# Side-chain swaps in a nanobody against an Actinomycetes histidine kinase

The target was a histidine kinase from Actinomycetes.

Target sequence: MSPRVLIADDESDIRALVEIAVRRAGAQVLDSLPDGTAALAAAGRDLPDLVVLDVGMPGLDGLQVCTALRADTRTADVPVLLLSAGASPADVERGLAAGADTYLLKPFRVSELADRIRELTGDPR

Starting nanobody, numbered sequentially along the chain: QLQLVESGGGLVQAGGSMRLSCAASRNFFNYSVGWHRQAPGKQRELVAKIQLLRINYADSVKGRFTISRDNTKNTVYLQMNSLKVEDTAVYYCAAIRKSRGEEYWGQGTQVTVSS

Predicted starting complex, target first:
């Protein structure tokens, strides 16, 4: 079964690009959501193989979503890739402190994201 | 199947250092890989785990133990410094991926800290 990836980003153009990268990586889009509240609910209902998560979202932001995922034992180990505009050491530290497993800077190329998703979700058969 | 082989255990004096290795039979980059220990008469407890860039330690080992990973060798390490008699246990390596229902364990390696 293909890896299932949950996408959360409030910008529809970015969600579309991430969906393309997910499919190029050989993975399935589990859901593609515009806000953090929806993302948290979806992850709790159907455990994804990876969450690709924008930091800057209305309502629950990406860091708050990370924190909530880690606090729930069902989702505590779900891999989280943050999409971040901020590259400073402080920005990276905030993301890791919130519980992200890794990050990718915006802007990104679809091929770069696909390679990263393949790496994070790939499993030799 | 993912196979895990621990090495590096043995006898060490209190205050000393020791490094454990957990070598995997294939790439386990996207697993949560951790060290657990079980002392005589106690329940097995998580000591340290690493998932990508995310690292967690048990309070009892913070500042003394360091977990690290070498992806080119499919190996995770546990550097144990300032060892105490209380650290005496069998140490197990585990690789876990819950979304896939995968949980693999090594056979364990004995660490004995003498006063």
């Amino acid at each position: 079964m293909s890896p299932r990836v949950l996408i959360a980003d409030d910008e529809s153009d970015i969600r579309a690009l991430v969906e393309i990268a997910v499919r190029r990586a050989g993975a399935q889009v589990l859901d593609s959501l515009p806000d953090g509240t929806a993302a948290l609910a979806a992850a709790g209902r159907d455990l994804p193989d990876l969450v690709v998560l924008d930091v800057g979202m209305p309502g629950l932001d990406g860091l708050q979503v990370c924190t909530a995922l880690r606090a729930d034992t069902r989702t505590a180990d779900v891999p989280v890739l943050l999409l971040s505009a901020g590259a400073s050491p402080a920005d990276v530290e905030r993301g890791l402190a919130a519980g992200a497993d890794t990050y990718l800077l915006k802007p990104f190329r679809v091929s770069e994201l696909a390679d990263r998703i393949r790496e994070l979700t790939g499993d030799p058969r | 199947q993912l196979q895990l082989v621990e090495s590096g255990g043995g006898l060490v004096q209190a205050g000393g250092s020791m490094r454990l290795s957990c070598a995997a039979s294939r790439n386990f980059f996207n697993y949560s890989v951790g060290w657990h220990r079980q002392a005589p008469g106690k329940q097995r407890e998580l000591v340290a785990k690493i998932q990508l860039l995310r690292i967690n330690y048990a309070d009892s080992v913070k500042g003394r133990f360091t977990i690290s990973r070498d992806n080119t060798k499919n190996t995770v390490y546990l550097q144990m410094n300032s060892l105490k008699v209380e650290d005496t246990a069998v140490y197990y390596c585990a690789a876990i991926r819950k979304s896939r229902g995968e949980e693999y364990w090594g056979q364990g390696t004995q660490v004995t800290v003498s006063s």

All structures and outcomes described here came from computational predictions, not from measurements.

## R97→N

In the starting design, the initial running best, R97 of CDR3 formed a salt bridge with target D123. In simulations of the complex, the R97→N mutant was predicted to bind less favorably than the running best. It could not be placed reliably on the target, but losing a positive charge beside an acidic surface was a plausible cause.

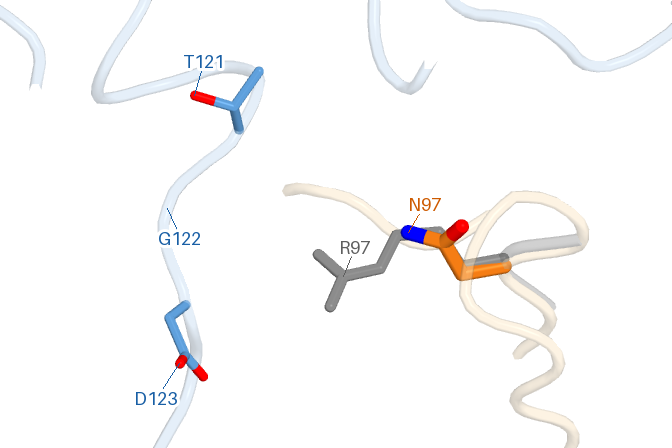
R97→N near target T121, G122 and D123, with the old side chain in gray, the new one in orange and target residues in blue. Here and below, any dashes link polar atoms that lie close in one sampled model; only those that persist from model to model count as bonds in the text.

## R54→T

R54 in CDR2 paired with target D77 and lay against target G99 and the like-charged R70. Predicted binding after R54→T deteriorated. No dependable pose emerged; the arginine's reach and salt bridge probably outweighed any repulsion from target R70.

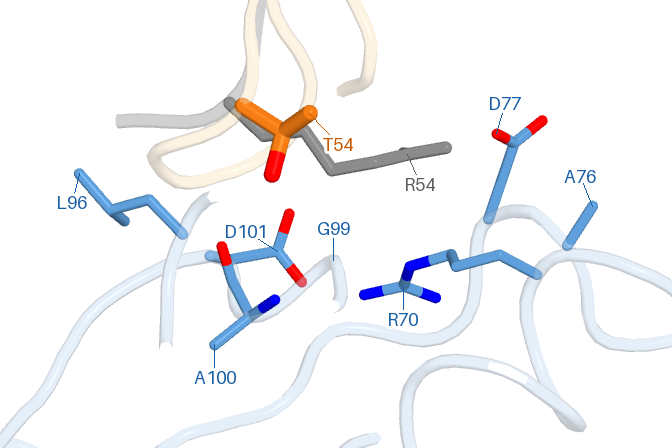
R54→T laid onto the earlier design's pose, near target R70, D77 and G99.

## R100→F

R100 in CDR3 rested against target D49 and formed a salt bridge with it. The computed effect of R100→F on binding was detrimental. The new contacts were uncertain, but an uncharged ring presumably could not replace the attraction to a carboxylate.

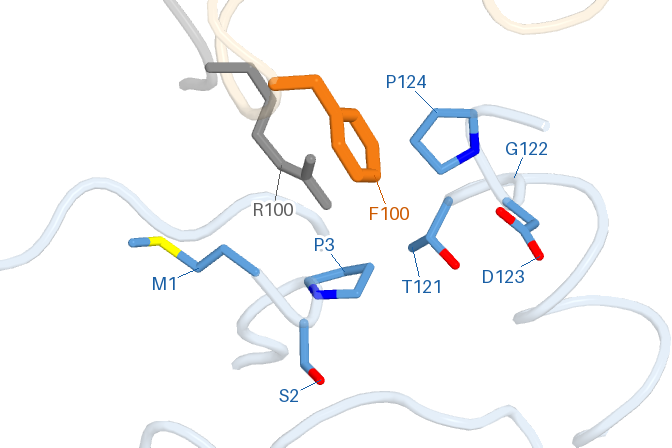
R100→F with target M1, P3, D123 and P124.

## R26→H/F29→N/R100→Y

In CDR1, R26 paired with target D123 and F29 touched target E119, while R100 in CDR3 paired with target D49. The triple mutant was predicted to bind less favorably than the running best. Its position was unresolved. The result was consistent with a need for charge at binder position 100, although the CDR1 swaps may also have contributed.

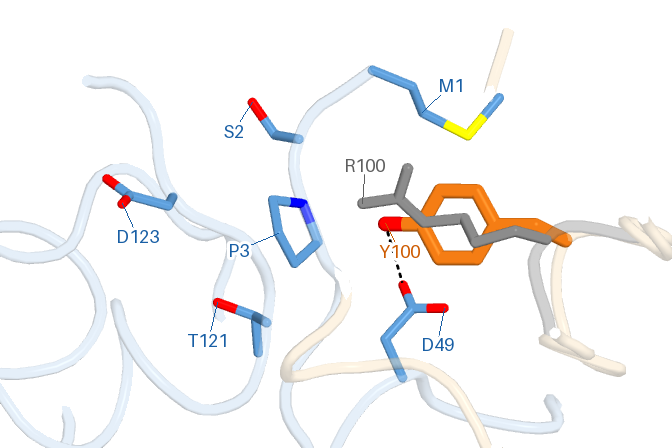
R100→Y with target P3, D49 and D123.

## Q51→G/R97→F/R100→F

Q51 in CDR2 hydrogen-bonded to target D101 and the backbone of target D77; binder R97 and R100 paired with target D123 and D49, respectively. Modelled binding after these swaps deteriorated, and no reliable arrangement was found. R100→F had been unfavorable alone, so the result said little about the glycine.

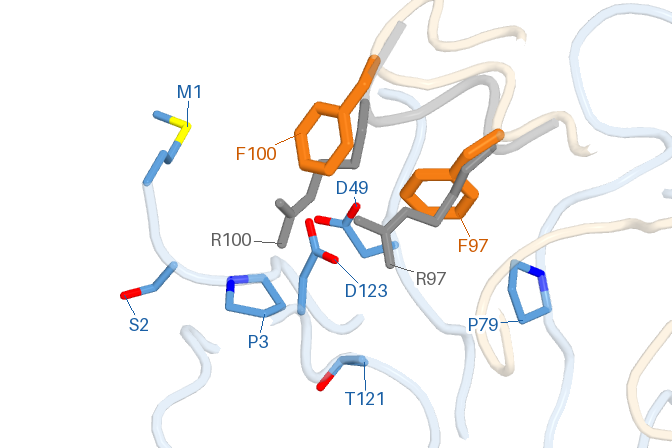
R100→F and R97→F laid onto the earlier design's pose, near target D49, P79 and D123.

## R26→K/L53→F/R54→D

L53 in CDR2 lay against target L96, D101 and T102, and binder R26 and R54 paired with target D123 and D77. The predicted effect of the three swaps was detrimental. The geometry remained uncertain. Placing an aspartate near target D77 and D101 may have caused repulsion, but that swap was not isolated.

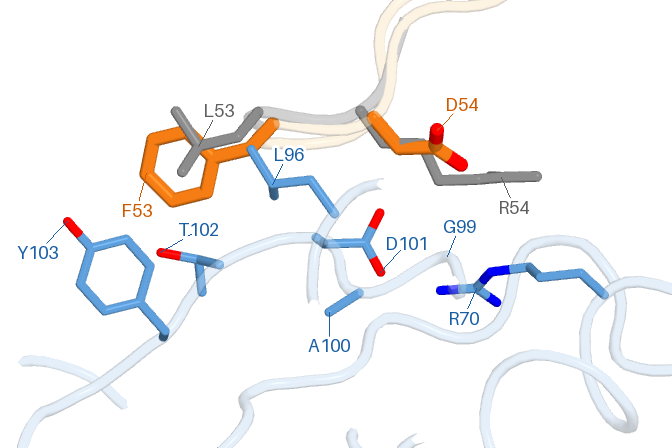
L53→F and R54→D laid onto the earlier design's pose, near target R70, L96 and D101.

## L52→I/R54→S/S99→G

L52 in CDR2 touched target D101 and L120, binder R54 paired with target D77, and S99 in CDR3 hydrogen-bonded to target D49. This mutant was predicted to bind less favorably than the running best and had no well-defined pose. Removing the arginine's charge or the serine's hydroxyl could each have mattered.

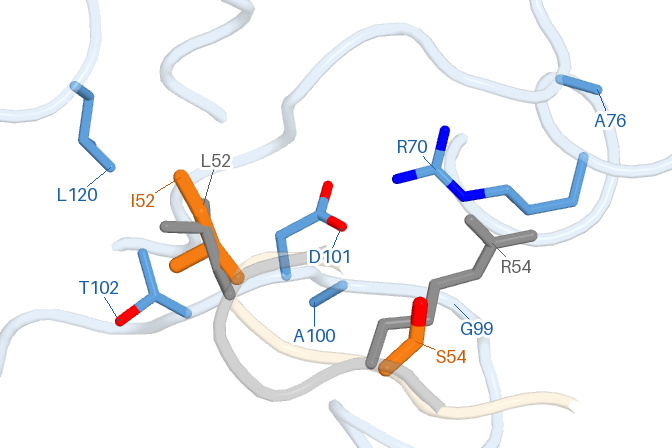
R54→S and L52→I laid onto the earlier design's pose, near target R70, D101 and L120.

## N30→P

N30 in CDR1 hydrogen-bonded to the target backbone at L120 and G122. Computed binding after N30→P deteriorated. New contacts could not be assigned. Proline cannot donate hydrogen bonds and restricts the backbone, so it may have distorted the loop.

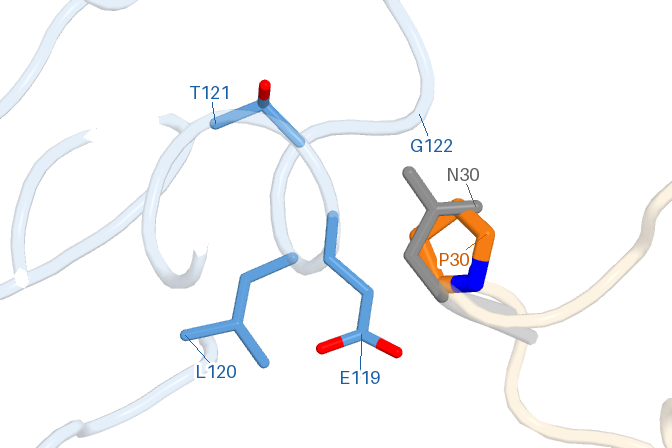
N30→P with target E119, L120, T121 and G122.

## Q51→V

Q51 in CDR2 lay against target D101, hydrogen-bonding to it and to the backbone of target D77. The predicted effect of Q51→V on binding was strongly favorable, and this mutant became the running best.

V51 sat against target D77. Binder S32 gained packing and a hydrogen bond with the same aspartate, and binder N30 reached the backbone of target T121. Binder F29, L52 and L53 lost their contacts with target E119, L120 and L96, respectively. The compact valine probably let the loops settle more closely around target D77, a fit apparently worth more than the glutamine's hydrogen bonds.

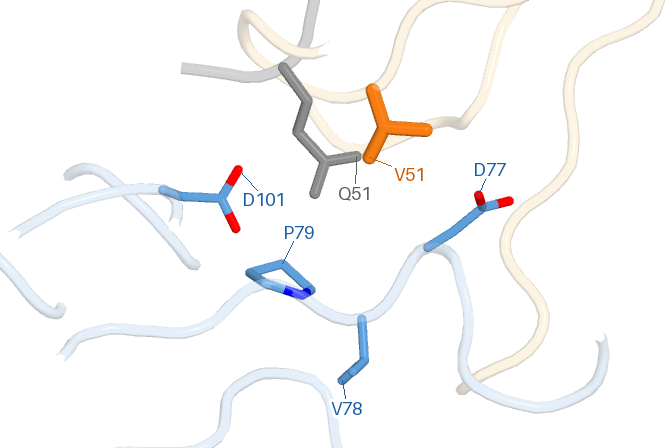
Q51→V with target D77, V78, P79 and D101.

## N30→Y/R54→L/R97→H

With V51 in place, binder N30 hydrogen-bonded to the target backbone at T121 and G122, while binder R54 and R97 now paired with target D101 and D49. In simulations, the triple mutant was predicted to bind far less favorably than the running best. It could not be positioned with confidence. Losing both arginines likely weakened attraction to the aspartates, though the bulky tyrosine could also have interfered.

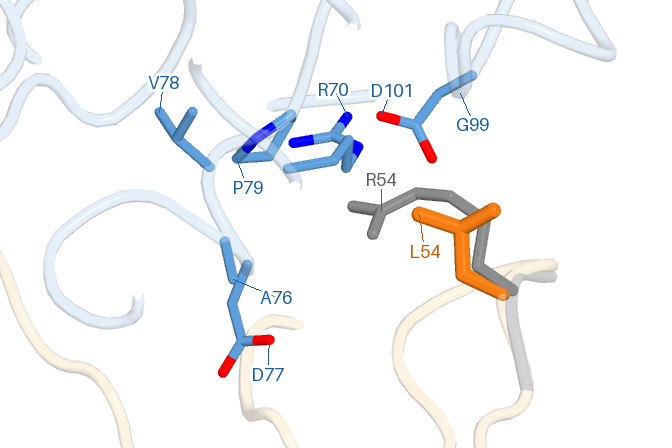
R54→L laid onto the earlier design's pose, near target R70, A76, D77 and D101.

## S99→I

S99 in CDR3 hydrogen-bonded to target D49 and, through its backbone, to target R4. Predicted binding after S99→I deteriorated sharply. No trustworthy pose was obtained. Isoleucine removed the hydroxyl and added branched bulk, which probably fitted poorly against the carboxylate.

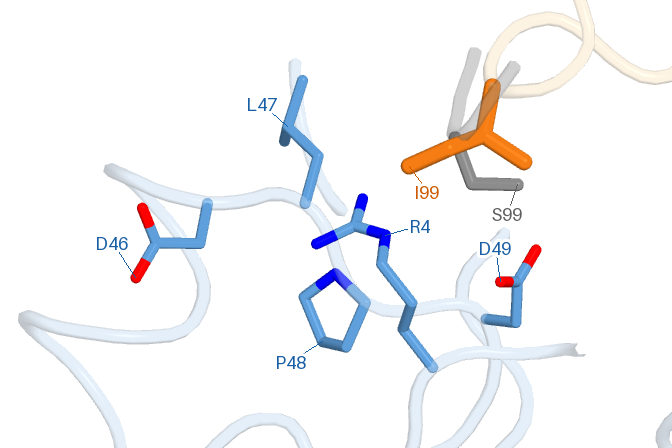
S99→I with target R4, L47 and D49.

## N30→I/S32→V/V51→R

Binder N30 hydrogen-bonded to the target backbone at T121 and G122, and binder S32 and V51 both contacted target D77. The modelled effect of these swaps was strongly detrimental.

I30 lay against target L120 and P124, and V32 made no lasting contact. R51 formed a salt bridge with target D101, touched target P79 and hydrogen-bonded to the backbone of target D77, but approached the like-charged target R70. Binder L52 traded target P79 for L120, binder L53 regained target L96 and D101, and binder K49 lost its salt bridge with target D77. Disruption around that aspartate may have outweighed the new contacts, although no single swap could be blamed.

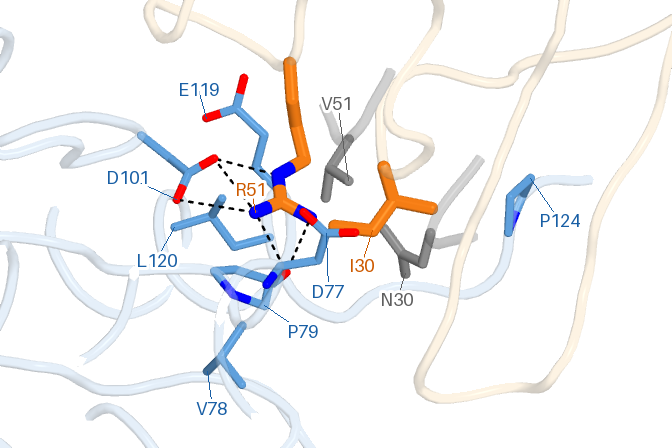
N30→I and V51→R with target D77, P79, D101, L120 and P124.

## R97→K

R97 in CDR3 formed a salt bridge with target D49. The R97→K mutant was predicted to bind about as favorably as the running best, which was retained. K97 only grazed target D49. Given the earlier decline with asparagine, positive charge here seemed more important than a particular salt bridge.

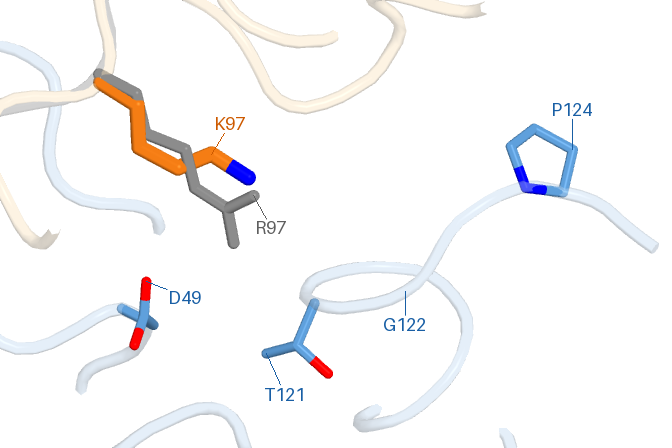
R97→K with target D49, T121, G122 and P124.

## N30→I/L53→S/R97→K

Binder N30 hydrogen-bonded to the target backbone at T121 and G122, L53 had no persistent partner, and R97 paired with target D49. Predicted binding after these swaps improved, and all three were carried forward with V51 in the running best.

I30 rested against target G122 and P124, S53 remained unengaged, and K97 brushed target D49 and P79. Binder S99 gained contact with target L47, while binder S32 and R54 gave up some of their contacts around target D77 and D101. Since R97→K alone was neutral, nonpolar packing by I30 or a more polar residue at position 53 may have helped, but their contributions were not separated.

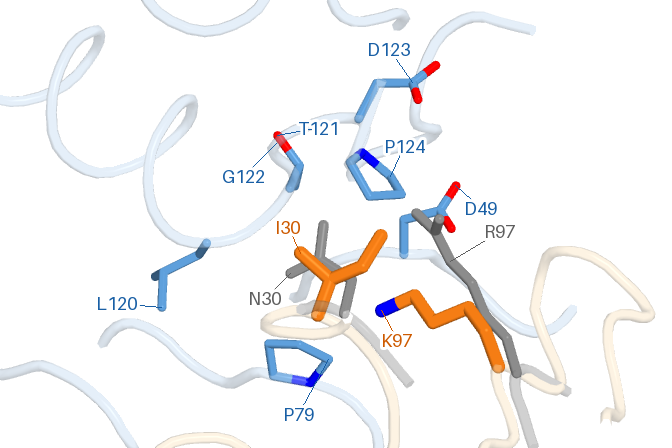
N30→I and R97→K with target D49, P79, G122 and P124.

## K49→G

K49 in CDR2 formed a salt bridge with target D77. The computed effect of K49→G on binding was detrimental. G49 made no stable contact, suggesting that the charge pair had been useful, though added backbone flexibility may also have played a part.

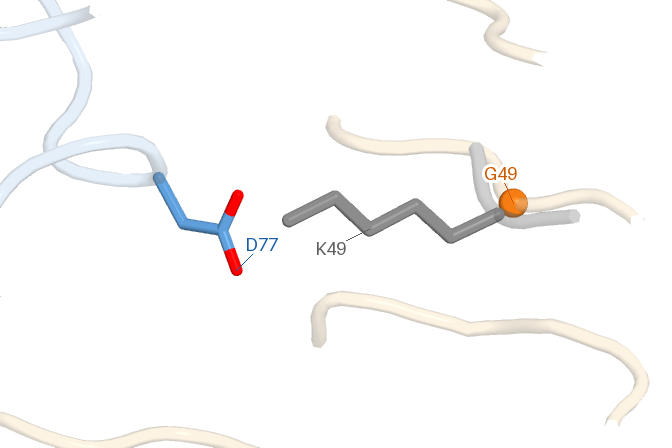
K49→G with target D77.

## R54→L

R54 in CDR2 paired with target D101, hydrogen-bonded to the backbone of target A76 and lay against target R70 and G99. The R54→L mutant was predicted to bind far less favorably than the running best. Its placement was uncertain. Like threonine earlier, leucine lacked the arginine's charge and reach, which likely explained both declines.

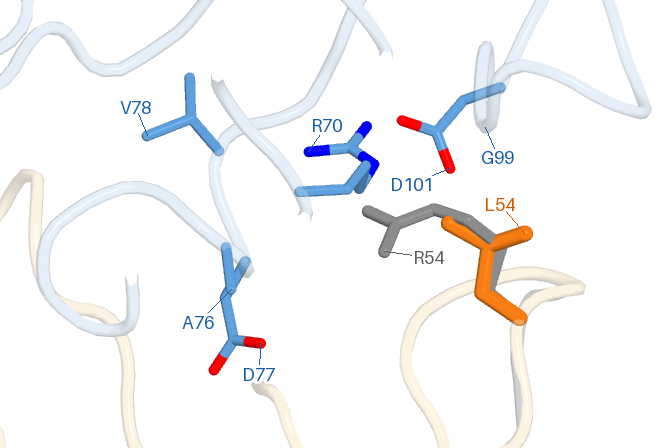
R54→L laid onto the earlier design's pose, near target R70, A76, G99 and D101.

## V51→R/L52→A/K98→R

Binder V51 touched target D77, binder L52 touched target P79 and D101, and K98 in CDR3 hydrogen-bonded to the backbone of target T73. Modelled binding after these swaps deteriorated greatly. No convincing pose emerged. Crowding at binder position 51 and lost packing at 52 were both plausible causes, while the role of K98→R remained unknown.

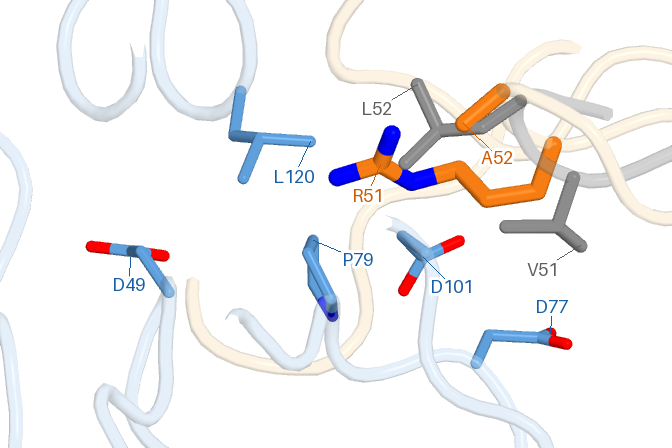
V51→R and L52→A with target D77, P79 and D101.

## I55→T

I55 in CDR2 had no consistent contact with the target. The predicted effect of I55→T on binding was roughly neutral, and the swap was not carried forward. T55 likewise stayed unengaged, which probably explained the tolerance. Binder I30 and Y31 lost contact with target P124 at no evident cost.

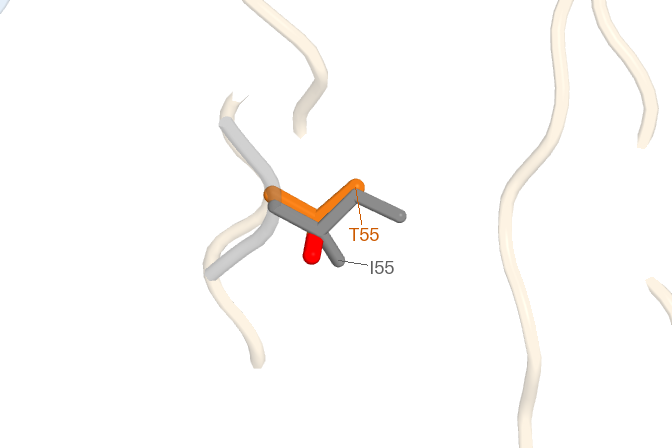
I55→T, with no target residue close enough to be drawn.

## V51→R

V51 in CDR2 sat against target D77. In simulations, the V51→R mutant was predicted to bind far less favorably than the running best, and its contacts could not be established. This isolated a swap previously seen only in combinations. Despite the nearby aspartates, a long, charged side chain apparently suited this site much less than compact valine.

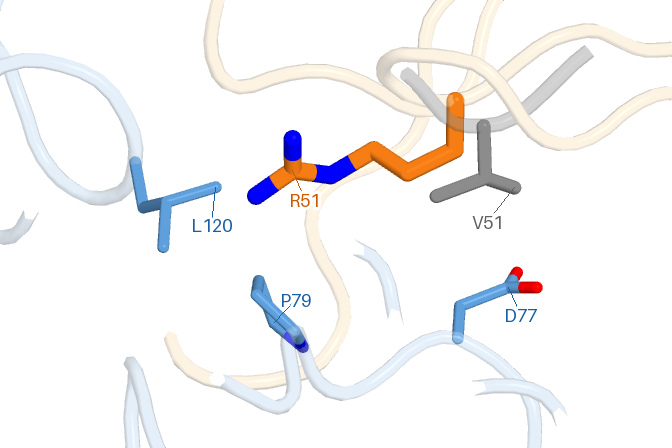
V51→R with target D77, P79 and L120.

## The highest-ranked design and what the predictions favored

The best design overall carried N30→I/Q51→V/L53→S/R97→K. It was predicted to bind far more favorably than the start, with a confidently modelled interface.

Final sequence: QLQLVESGGGLVQAGGSMRLSCAASRNFFIYSVGWHRQAPGKQRELVAKIVLSRINYADSVKGRFTISRDNTKNTVYLQMNSLKVEDTAVYYCAAIKKSRGEEYWGQGTQVTVSS

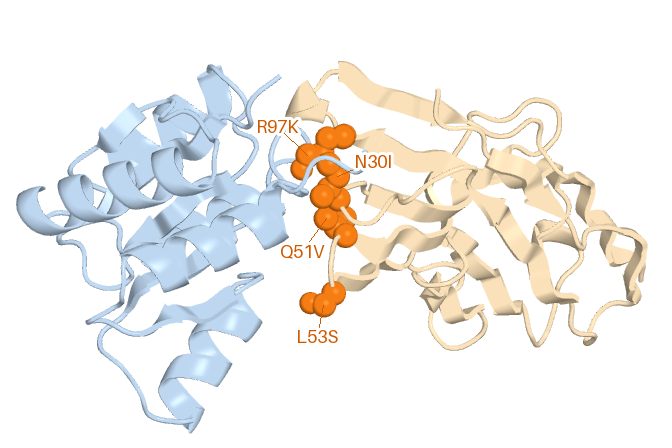
The whole final complex, with the target in pale blue, the binder in pale orange and side chains that differ from the start as orange spheres.

The predictions favored a binder that met the target's aspartates with positive charges and small hydrogen-bonding groups. Binder K49 paired with target D77, R54 with target D101, and R100 with target D49 and D123, while either lysine or arginine served at binder position 97. Binder S32 and S99 hydrogen-bonded to target D77 and D49, respectively, although only S99 was tested alone.

The clearest predicted gain came from a compact valine at binder position 51, against target D77. Binder L52 and I30 added nonpolar contact near target P79 and P124, but were varied only in combinations or, at position 30, to proline. Polar residues appeared acceptable at the noncontacting binder positions 53 and 55. The predictions disfavored removing the positive charge at binder positions 49, 54, 97 or 100, and placing proline at 30, arginine at 51 or a bulky nonpolar side chain at 99.